Notes on a Minibinder Against an IclR-ED Domain

The target surface covered here is formed mainly by two helices and the loop before the second. The first helix offers prolines, a methionine, a leucine and one glutamate; the second is rich in arginine. A binder therefore meets a greasy patch beside a positively charged one. The target is an IclR-ED domain-containing protein from Actinomycetes; IclR-family proteins are bacterial transcription regulators.

Target sequence: MLLTAAEPLLAALRDATGESAQLYLRRADERICVAAAERASGLRDTVPVGSVLPMTAGSAAQILLAWEPPEAVMPLLPRCKFTGRTLAEVRRRGWAQSVAEREAGVASVSAPIRDRTGRVIASISVSGPLERLGRRPGDRHAMAVVRAGQRLSGL

The binder is a 92-residue helical minibinder.

Starting design: MDIEEVEKAAEEYSKYFKDDPEGKKVFDAFVKYMAKSGNKEDKGVYLDYMEGMYEDNPELVDIIKKAKKKLDEEGLEKFYKDFAKAFGKKKQ

In silico complex, binder last:
Amino acid sequence: MLLTAAEPLLAALRDATGESAQLYLRRADERICVAAAERASGLRDTVPVGSVLPMTAGSAAQILLAWEPPEAVMPLLPRCKFTGRTLAEVRRRGWAQSVAEREAGVASVSAPIRDRTGRVIASISVSGPLERLGRRPGDRHAMAVVRAGQRLSGL
Amino acid sequence: MDIEEVEKAAEEYSKYFKDDPEGKKVFDAFVKYMAKSGNKEDKGVYLDYMEGMYEDNPELVDIIKKAKKKLDEEGLEKFYKDFAKAFGKKKQ
């Protein structure tokens, strides 16, 4: 089961990156944090399990939309903090990043989790303060986040 | 051409998708949301999305870029026709 496998991988990702890690599922026009491993101390991003976040902002939202068909994406686009070109870049490189889309001062990196057919079913993410992560957080963390997503795929 | 006229004209373009039901679904979605938008900014957002989706198809990209330069009724009608024709050809 994805959630059972996710707990140790999220903890490892948090420890490797130094940032809070989360797992998101899509529910209609929202995404739900279904597992998290929060950075233990200091300035950090906190996303409680059960949090409902919009699909219109953040690197996890970009991941959950990038491979969806147009009819699932187009109605949201005018409200998104990212663009169709952002989604094209996500599709090309296989990971997403965001700076202050969901919340000022927060940056994040996300990667897909796929089922056995290759369909994106979830997003694994790290997030934290922009001051620590910088304006291109993927430069530091994309590889770790992508690898974590791959380990959770195909289950 | 108003939204209702654009939607009725979309049936005329169905001939370009006779062997591509998935492609027809994609085209119909683009037509639907382009026609429903009430302003040129939203139409531009949708065209940017389509350009990214078909970035590897120079013919489709060219058609999309021309539409972005002329977002009036005439330009959009030409876009739907040209895009449907070019989109249907990619399958042979």

Structures and outcomes alike are computed: they are a model's forecasts of binding, not laboratory measurements.

In the starting model, binder helix 2 places Val26, Ala29, Phe30 and Tyr33 along target residues Pro70 to Pro75. Binder helix 3 adds Asp42 and Val45 near Leu77 and Pro78, Met53 on Pro70, and two tyrosines, Tyr46 and Tyr49, over the greasy patch. Glu51 and Glu55 form salt bridges with target Arg85 and Arg92, while binder Lys68 sits near Arg85 with the same charge. Each trial mutates the best design so far, and its mutations are carried forward only if it scores above that design.

Trial 1. The mutation is tyrosine in place of Val45, on binder helix 3. It scores far below the best design so far. Val45 rests against target Leu77; with tyrosine the model gives no reliable placement, so new contacts cannot be read. The larger side chain may simply be too big for this spot.

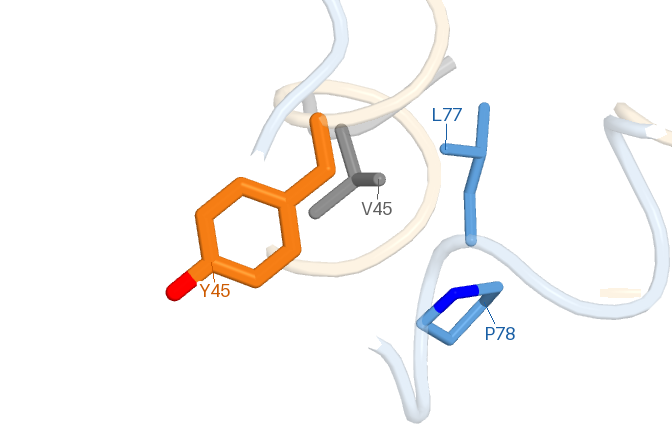
Tyrosine (orange) in place of Val45 (gray), laid onto the earlier design's pose, with target Leu77 and Pro78 in blue. Each close-up shows one of several predicted models, with close polar atoms joined by dashes; a bond that most other predictions lack is treated as absent in the text.

Trial 2. Four mutations come together: arginine in place of Tyr46, tryptophan in place of Tyr49, glutamine in place of Glu51 and tyrosine in place of Glu55. Predicted binding is greatly reduced, and the complex is no longer modelled with confidence. The set alters two aromatic contacts with the greasy patch and removes both acids facing Arg85 and Arg92. Losing those charges is a plausible part of the problem, but the trial cannot divide the blame.

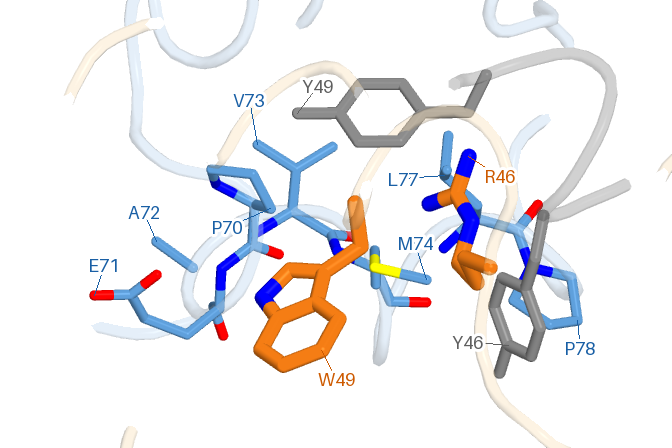
Tryptophan in place of Tyr49 and arginine in place of Tyr46, laid onto the earlier pose, near target Pro70, Met74, Leu77 and Pro78.

Trial 3. Phenylalanine in place of Tyr49 is a single mutation on helix 3. The predicted effect is strongly negative. Tyr49 touches Pro70, Val73, Met74, Leu77 and Gly84 of the target, the broadest contact in the design. Phenylalanine keeps the ring and loses only the hydroxyl, yet the model finds no dependable pose, which suggests that the polar group matters here.

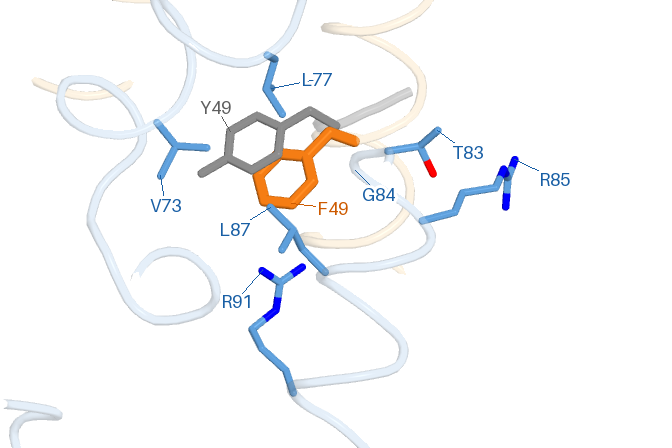
Phenylalanine in place of Tyr49, laid onto the earlier pose, near target Val73, Leu77 and Gly84.

Trial 4. Helix 3 takes four mutations: tryptophan in place of Asp42, arginine in place of Tyr49, and tyrosine in place of both Glu51 and Met53. The result is a large predicted loss, again without a trustworthy pose. Before the change, these residues touch Pro78, the greasy patch, Arg85 and Pro70 respectively. Arginine at 49 brings positive charge towards a largely nonpolar surface, a likely but unisolated fault.

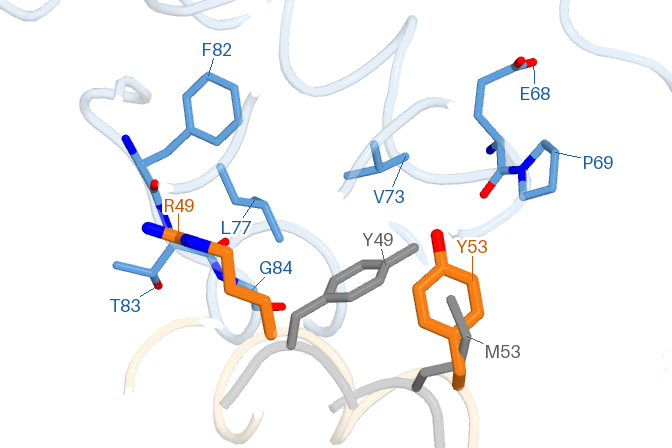
Arginine in place of Tyr49 and tyrosine in place of Met53, laid onto the earlier pose, near target Pro69, Val73, Leu77 and Gly84.

Trial 5. Histidine replaces Phe30, lysine replaces Val45, isoleucine replaces Tyr49 and leucine replaces Gly52. This combination scores far below the best design so far. Phe30 covers Pro70 and Met74, Val45 meets Leu77, and Gly52 only grazes Ala88 and Arg91. The new arrangement is not resolved. More polar side chains at 30 and 45 probably suit their nonpolar neighbors less well, though no single mutation can be singled out.

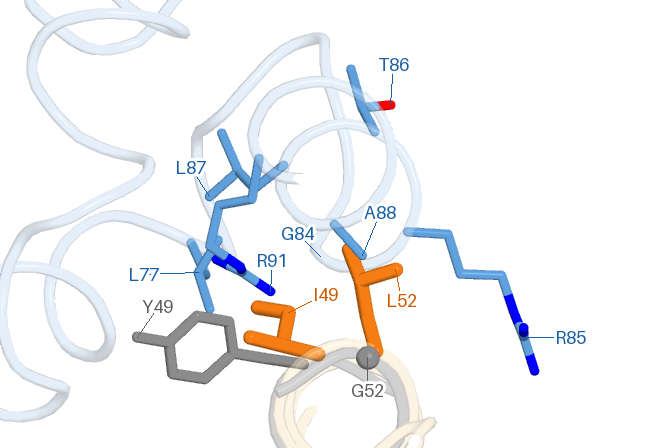
Isoleucine in place of Tyr49 and leucine in place of Gly52, laid onto the earlier pose, near target Leu77, Gly84, Ala88 and Arg91.

Trial 6. Tryptophan in place of Tyr33 is tested alone, on helix 2. Predicted binding drops sharply. Tyr33 lies against target Met74 and Pro75, and the model cannot settle the tryptophan version. Both side chains are aromatic, so the larger size of tryptophan is the likelier difficulty.

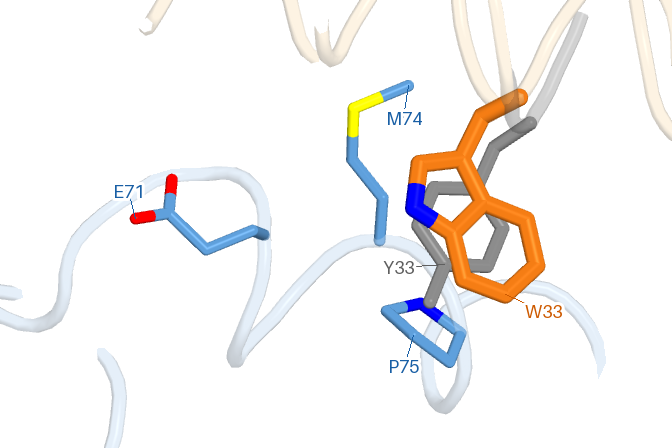
Tryptophan in place of Tyr33, near target Glu71, Met74 and Pro75.

Trial 7. The mutations are aspartate in place of Glu5, glutamine in place of Tyr33, threonine in place of Ala67 and leucine in place of Lys70. Together they score far below the best design so far. Only position 33 meets the target, and Gln33 still touches Met74 and Pro75. The contacts therefore do not explain the size of the loss, and the three mutations away from the interface may contribute.

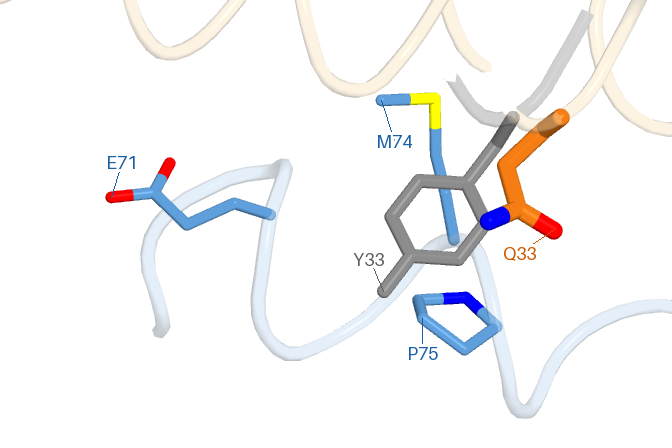
Glutamine in place of Tyr33, near target Glu71, Met74 and Pro75.

Trial 8. Arginine in place of Lys25 swaps one positive side chain for another on helix 2. Predicted binding is essentially unchanged, and the mutation is not carried forward. Both residues make only slight contact with target Glu71, consistent with their shared charge.

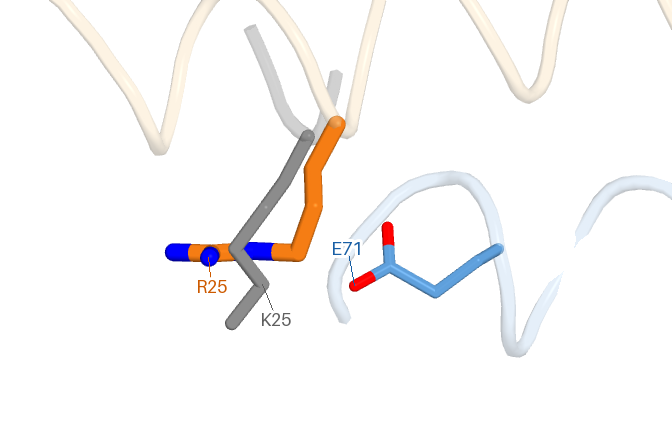
Arginine in place of Lys25, near target Glu71.

Trial 9. Glutamate in place of Asp42 preserves the negative charge at the start of the helix 3 interface. Even so, there is a large predicted loss. Both the old and new side chains touch target Pro78, so the listed contacts offer no explanation.

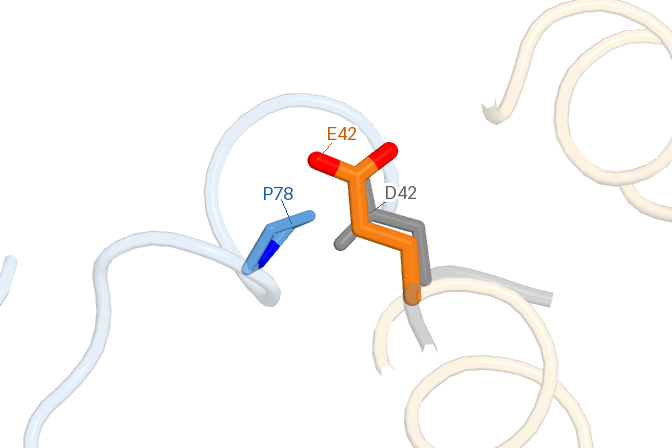
Glutamate in place of Asp42, near target Pro78.

Trial 10. Histidine in place of Glu55 changes a loop residue. The mutation scores far below the best design so far. Glu55 forms a salt bridge with target Arg92, whereas His55 makes no lasting contact. Histidine lacks glutamate's negative charge, which probably accounts for the lost partnership.

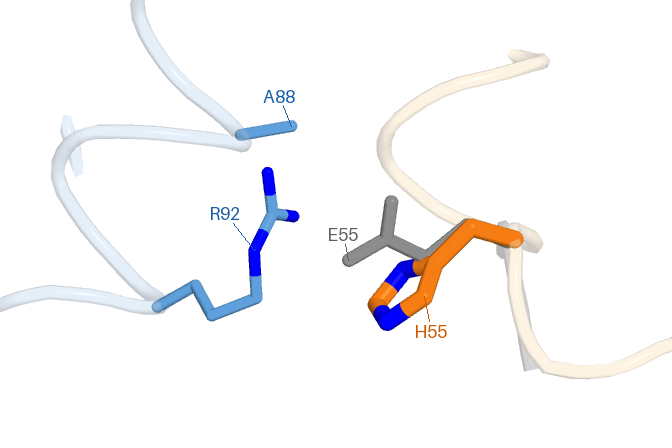
Histidine in place of Glu55, near target Ala88 and Arg92.

Trial 11. Glutamate in place of Lys25, glycine in place of Ala29, aspartate in place of Glu51 and threonine in place of Glu55 are tried together. Predicted binding is much reduced, with no clear pose to inspect. Lys25 and Ala29 had met target Glu71, while Glu51 and Glu55 had paired with Arg85 and Arg92. Glutamate at 25 would face Glu71 with like charge, one probable handicap among several changes.

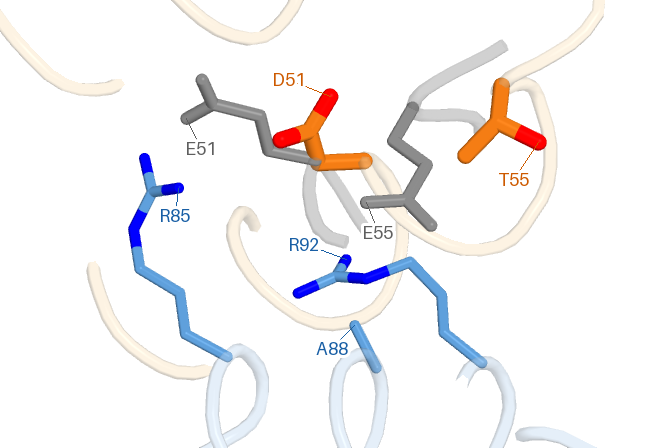
Threonine in place of Glu55 and aspartate in place of Glu51, laid onto the earlier pose, near target Arg85, Ala88 and Arg92.

Trial 12. Threonine in place of Met53 is a single mutation near the end of helix 3. It scores above the best design so far and is carried forward. Met53 touches target Pro70, and Thr53 has no steady contact. Elsewhere, binder Ala29 gains Pro70 and Met74, and Val45 gains Pro78. The smaller threonine may let these neighbors sit closer.

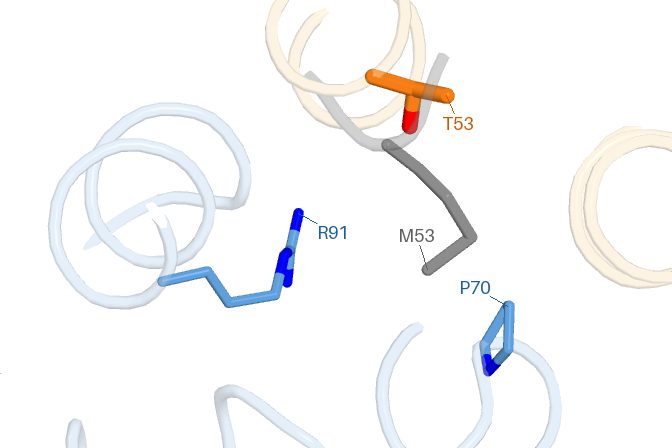
Threonine in place of Met53, near target Pro70 and Arg91.

Trial 13. Leucine replaces Val26, threonine replaces Tyr33, valine replaces Tyr49 and glutamate replaces Gly52. The predicted effect is strongly negative, and the pose is unreliable. The original residues touch Pro70, the Glu71 to Pro75 stretch, the greasy patch and, lightly, Arg85 and Ala88. Two aromatic rings disappear at once, which may cost nonpolar contact, but the mutations cannot be separated.

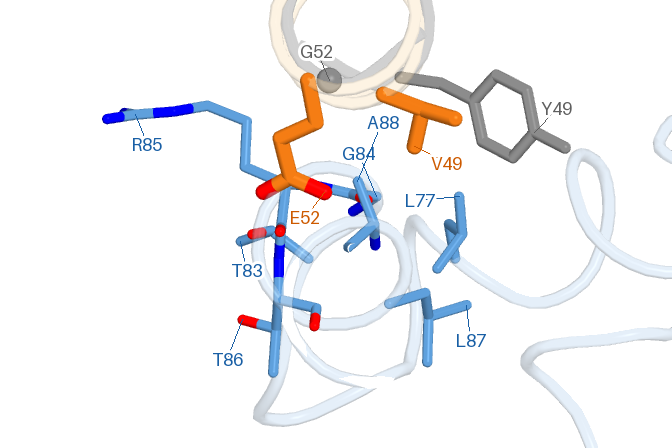
Valine in place of Tyr49 and glutamate in place of Gly52, laid onto the earlier pose, near target Leu77, Gly84, Arg85 and Ala88.

Trial 14. Alanine in place of Val26 trims one side chain on helix 2. A large predicted loss follows. Ala26 still touches target Pro70, but binder Ala29 loses Met74, Val45 loses Pro78 and Glu51 loses Arg85. Alanine is smaller than valine, and may support the surrounding packing less well.

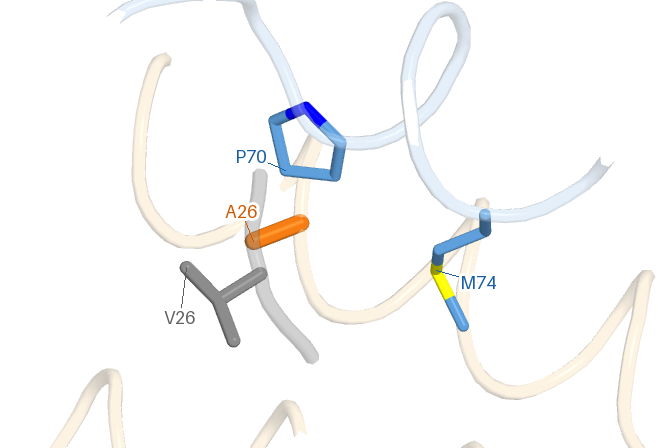
Alanine in place of Val26, near target Pro70 and Met74.

Trial 15. Four mutations arrive together: glutamate in place of Ile3, threonine in place of Ala29, glutamate in place of Tyr33 and histidine in place of Tyr46. Predicted binding is improved, and all four are carried forward. Position 3 touches nothing on the target. Thr29 keeps Pro70, Glu71 and Met74, and His46 keeps Met74 and Pro78. Glu33 keeps Met74 and Pro75 but gives up tyrosine's contact with Glu71. The contacts do not show where the gain comes from.

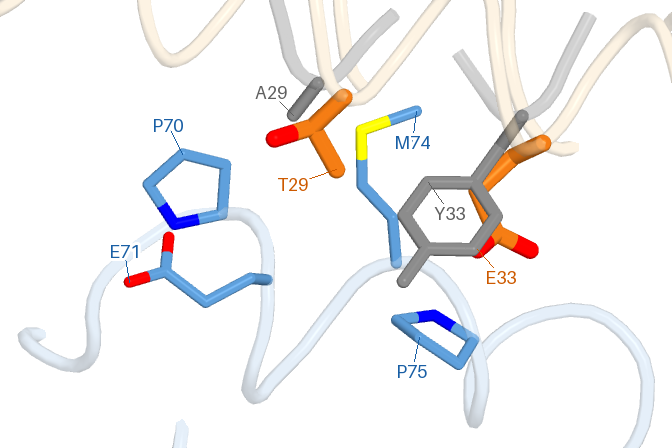
Threonine in place of Ala29 and glutamate in place of Tyr33, near target Pro70, Glu71, Met74 and Pro75.

Trial 16. Arginine in place of Lys25 is tested again, now in the updated design. It scores about level with the best design so far and is not carried forward. Lys25 touches target Pro70 and forms a salt bridge with Glu71; Arg25 does both and also reaches Pro69. The retained positive charge fits the similar result.

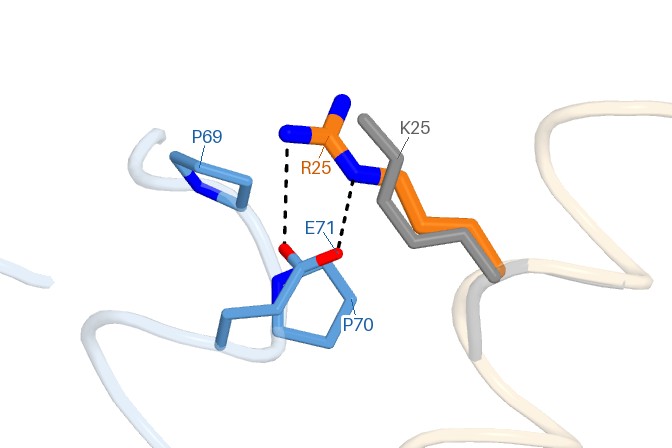
Arginine in place of Lys25, near target Pro69, Pro70 and Glu71.

Trial 17. Asparagine in place of Asp48 removes a negative charge from helix 3. It scores far below the best design so far. Asp48 only lightly touches target Thr83, Gly84 and Arg85, and Asn48 has no steady contact. Nearby, Lys25 and Thr29 lose Pro70 and Asp42 loses Pro78, while Met50 gains Met74. Losing an acid close to Arg85 may be part of the cause.

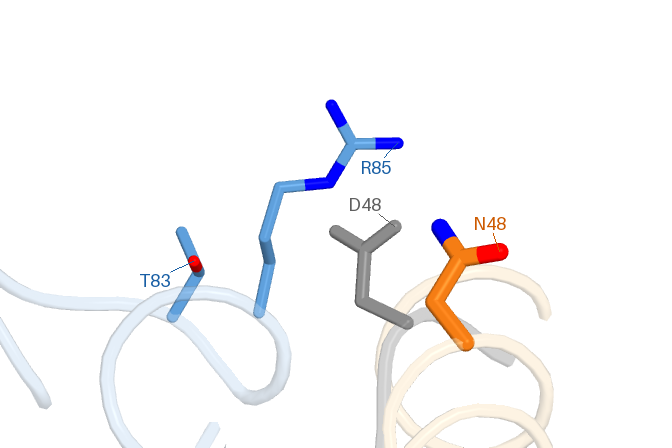
Asparagine in place of Asp48, near target Thr83 and Arg85.

Trial 18. The mutations are glutamate in place of Lys25, lysine in place of Phe30, asparagine in place of Glu33 and glutamine in place of Glu51. Together they bring a large predicted loss and no confident placement. Lys25 had paired with target Glu71, Phe30 had covered Met74, Glu33 had touched Met74 and Pro75, and Glu51 had met Arg85. Reversing the charge opposite Glu71 is a likely weakness, but not an isolated one.

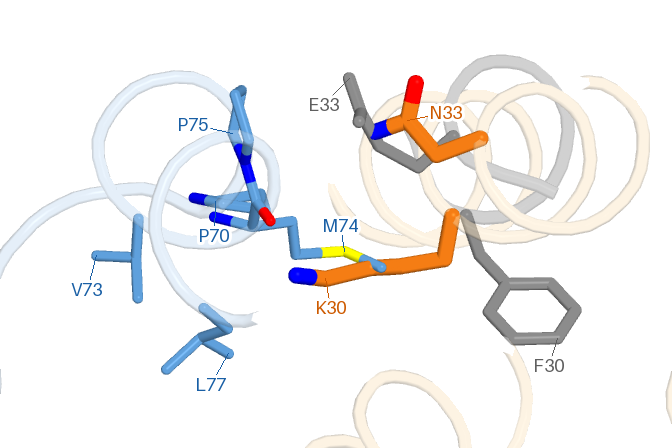
Asparagine in place of Glu33 and lysine in place of Phe30, laid onto the earlier pose, near target Pro70, Met74, Pro75 and Leu77.

The overall best is the design from Trial 15, which carries Glu3, Thr29, Glu33, His46 and Thr53 and is predicted to bind better than the starting design.

Final design: MDEEEVEKAAEEYSKYFKDDPEGKKVFDTFVKEMAKSGNKEDKGVHLDYMEGTYEDNPELVDIIKKAKKKLDEEGLEKFYKDFAKAFGKKKQ

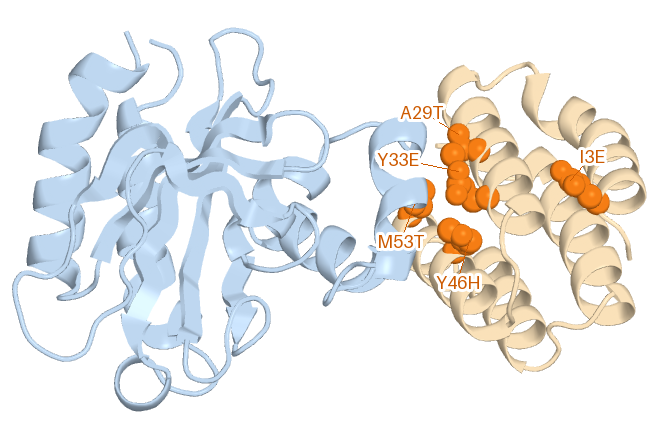
The whole final complex, target pale blue and binder pale orange, with the side chains that differ from the start as orange spheres.

What does this target want from a binder? Over the greasy patch, the predictions favor tyrosine at 49: even phenylalanine alone fares far worse, and every other replacement fails within a group. They favor valine at 26 over alanine, and valine at 45 over tyrosine. Phe30 is best kept, though its replacements were tried only in company. At 53, threonine is preferred to methionine, so a lost contact need not mean a weaker prediction.

Facing the arginines, the predictions favor acids: glutamate at 55 over histidine, and aspartate at 48 over asparagine. Glu51 suits Arg85 by charge, but its own contribution was never isolated. At 42 aspartate is favored over glutamate, for reasons the contacts do not reveal. Opposite target Glu71, position 25 accepts lysine or arginine equally; glutamate there appears only in groups that do badly.

Some lessons stay open. Tryptophan at 33 is disfavored, while glutamate there, threonine at 29 and histidine at 46 belong to a successful group whose members were not tested singly. In general, the predictions advise against oversized side chains at 33 and 45, against trimming Val26, and against removing the acids at 48 and 55.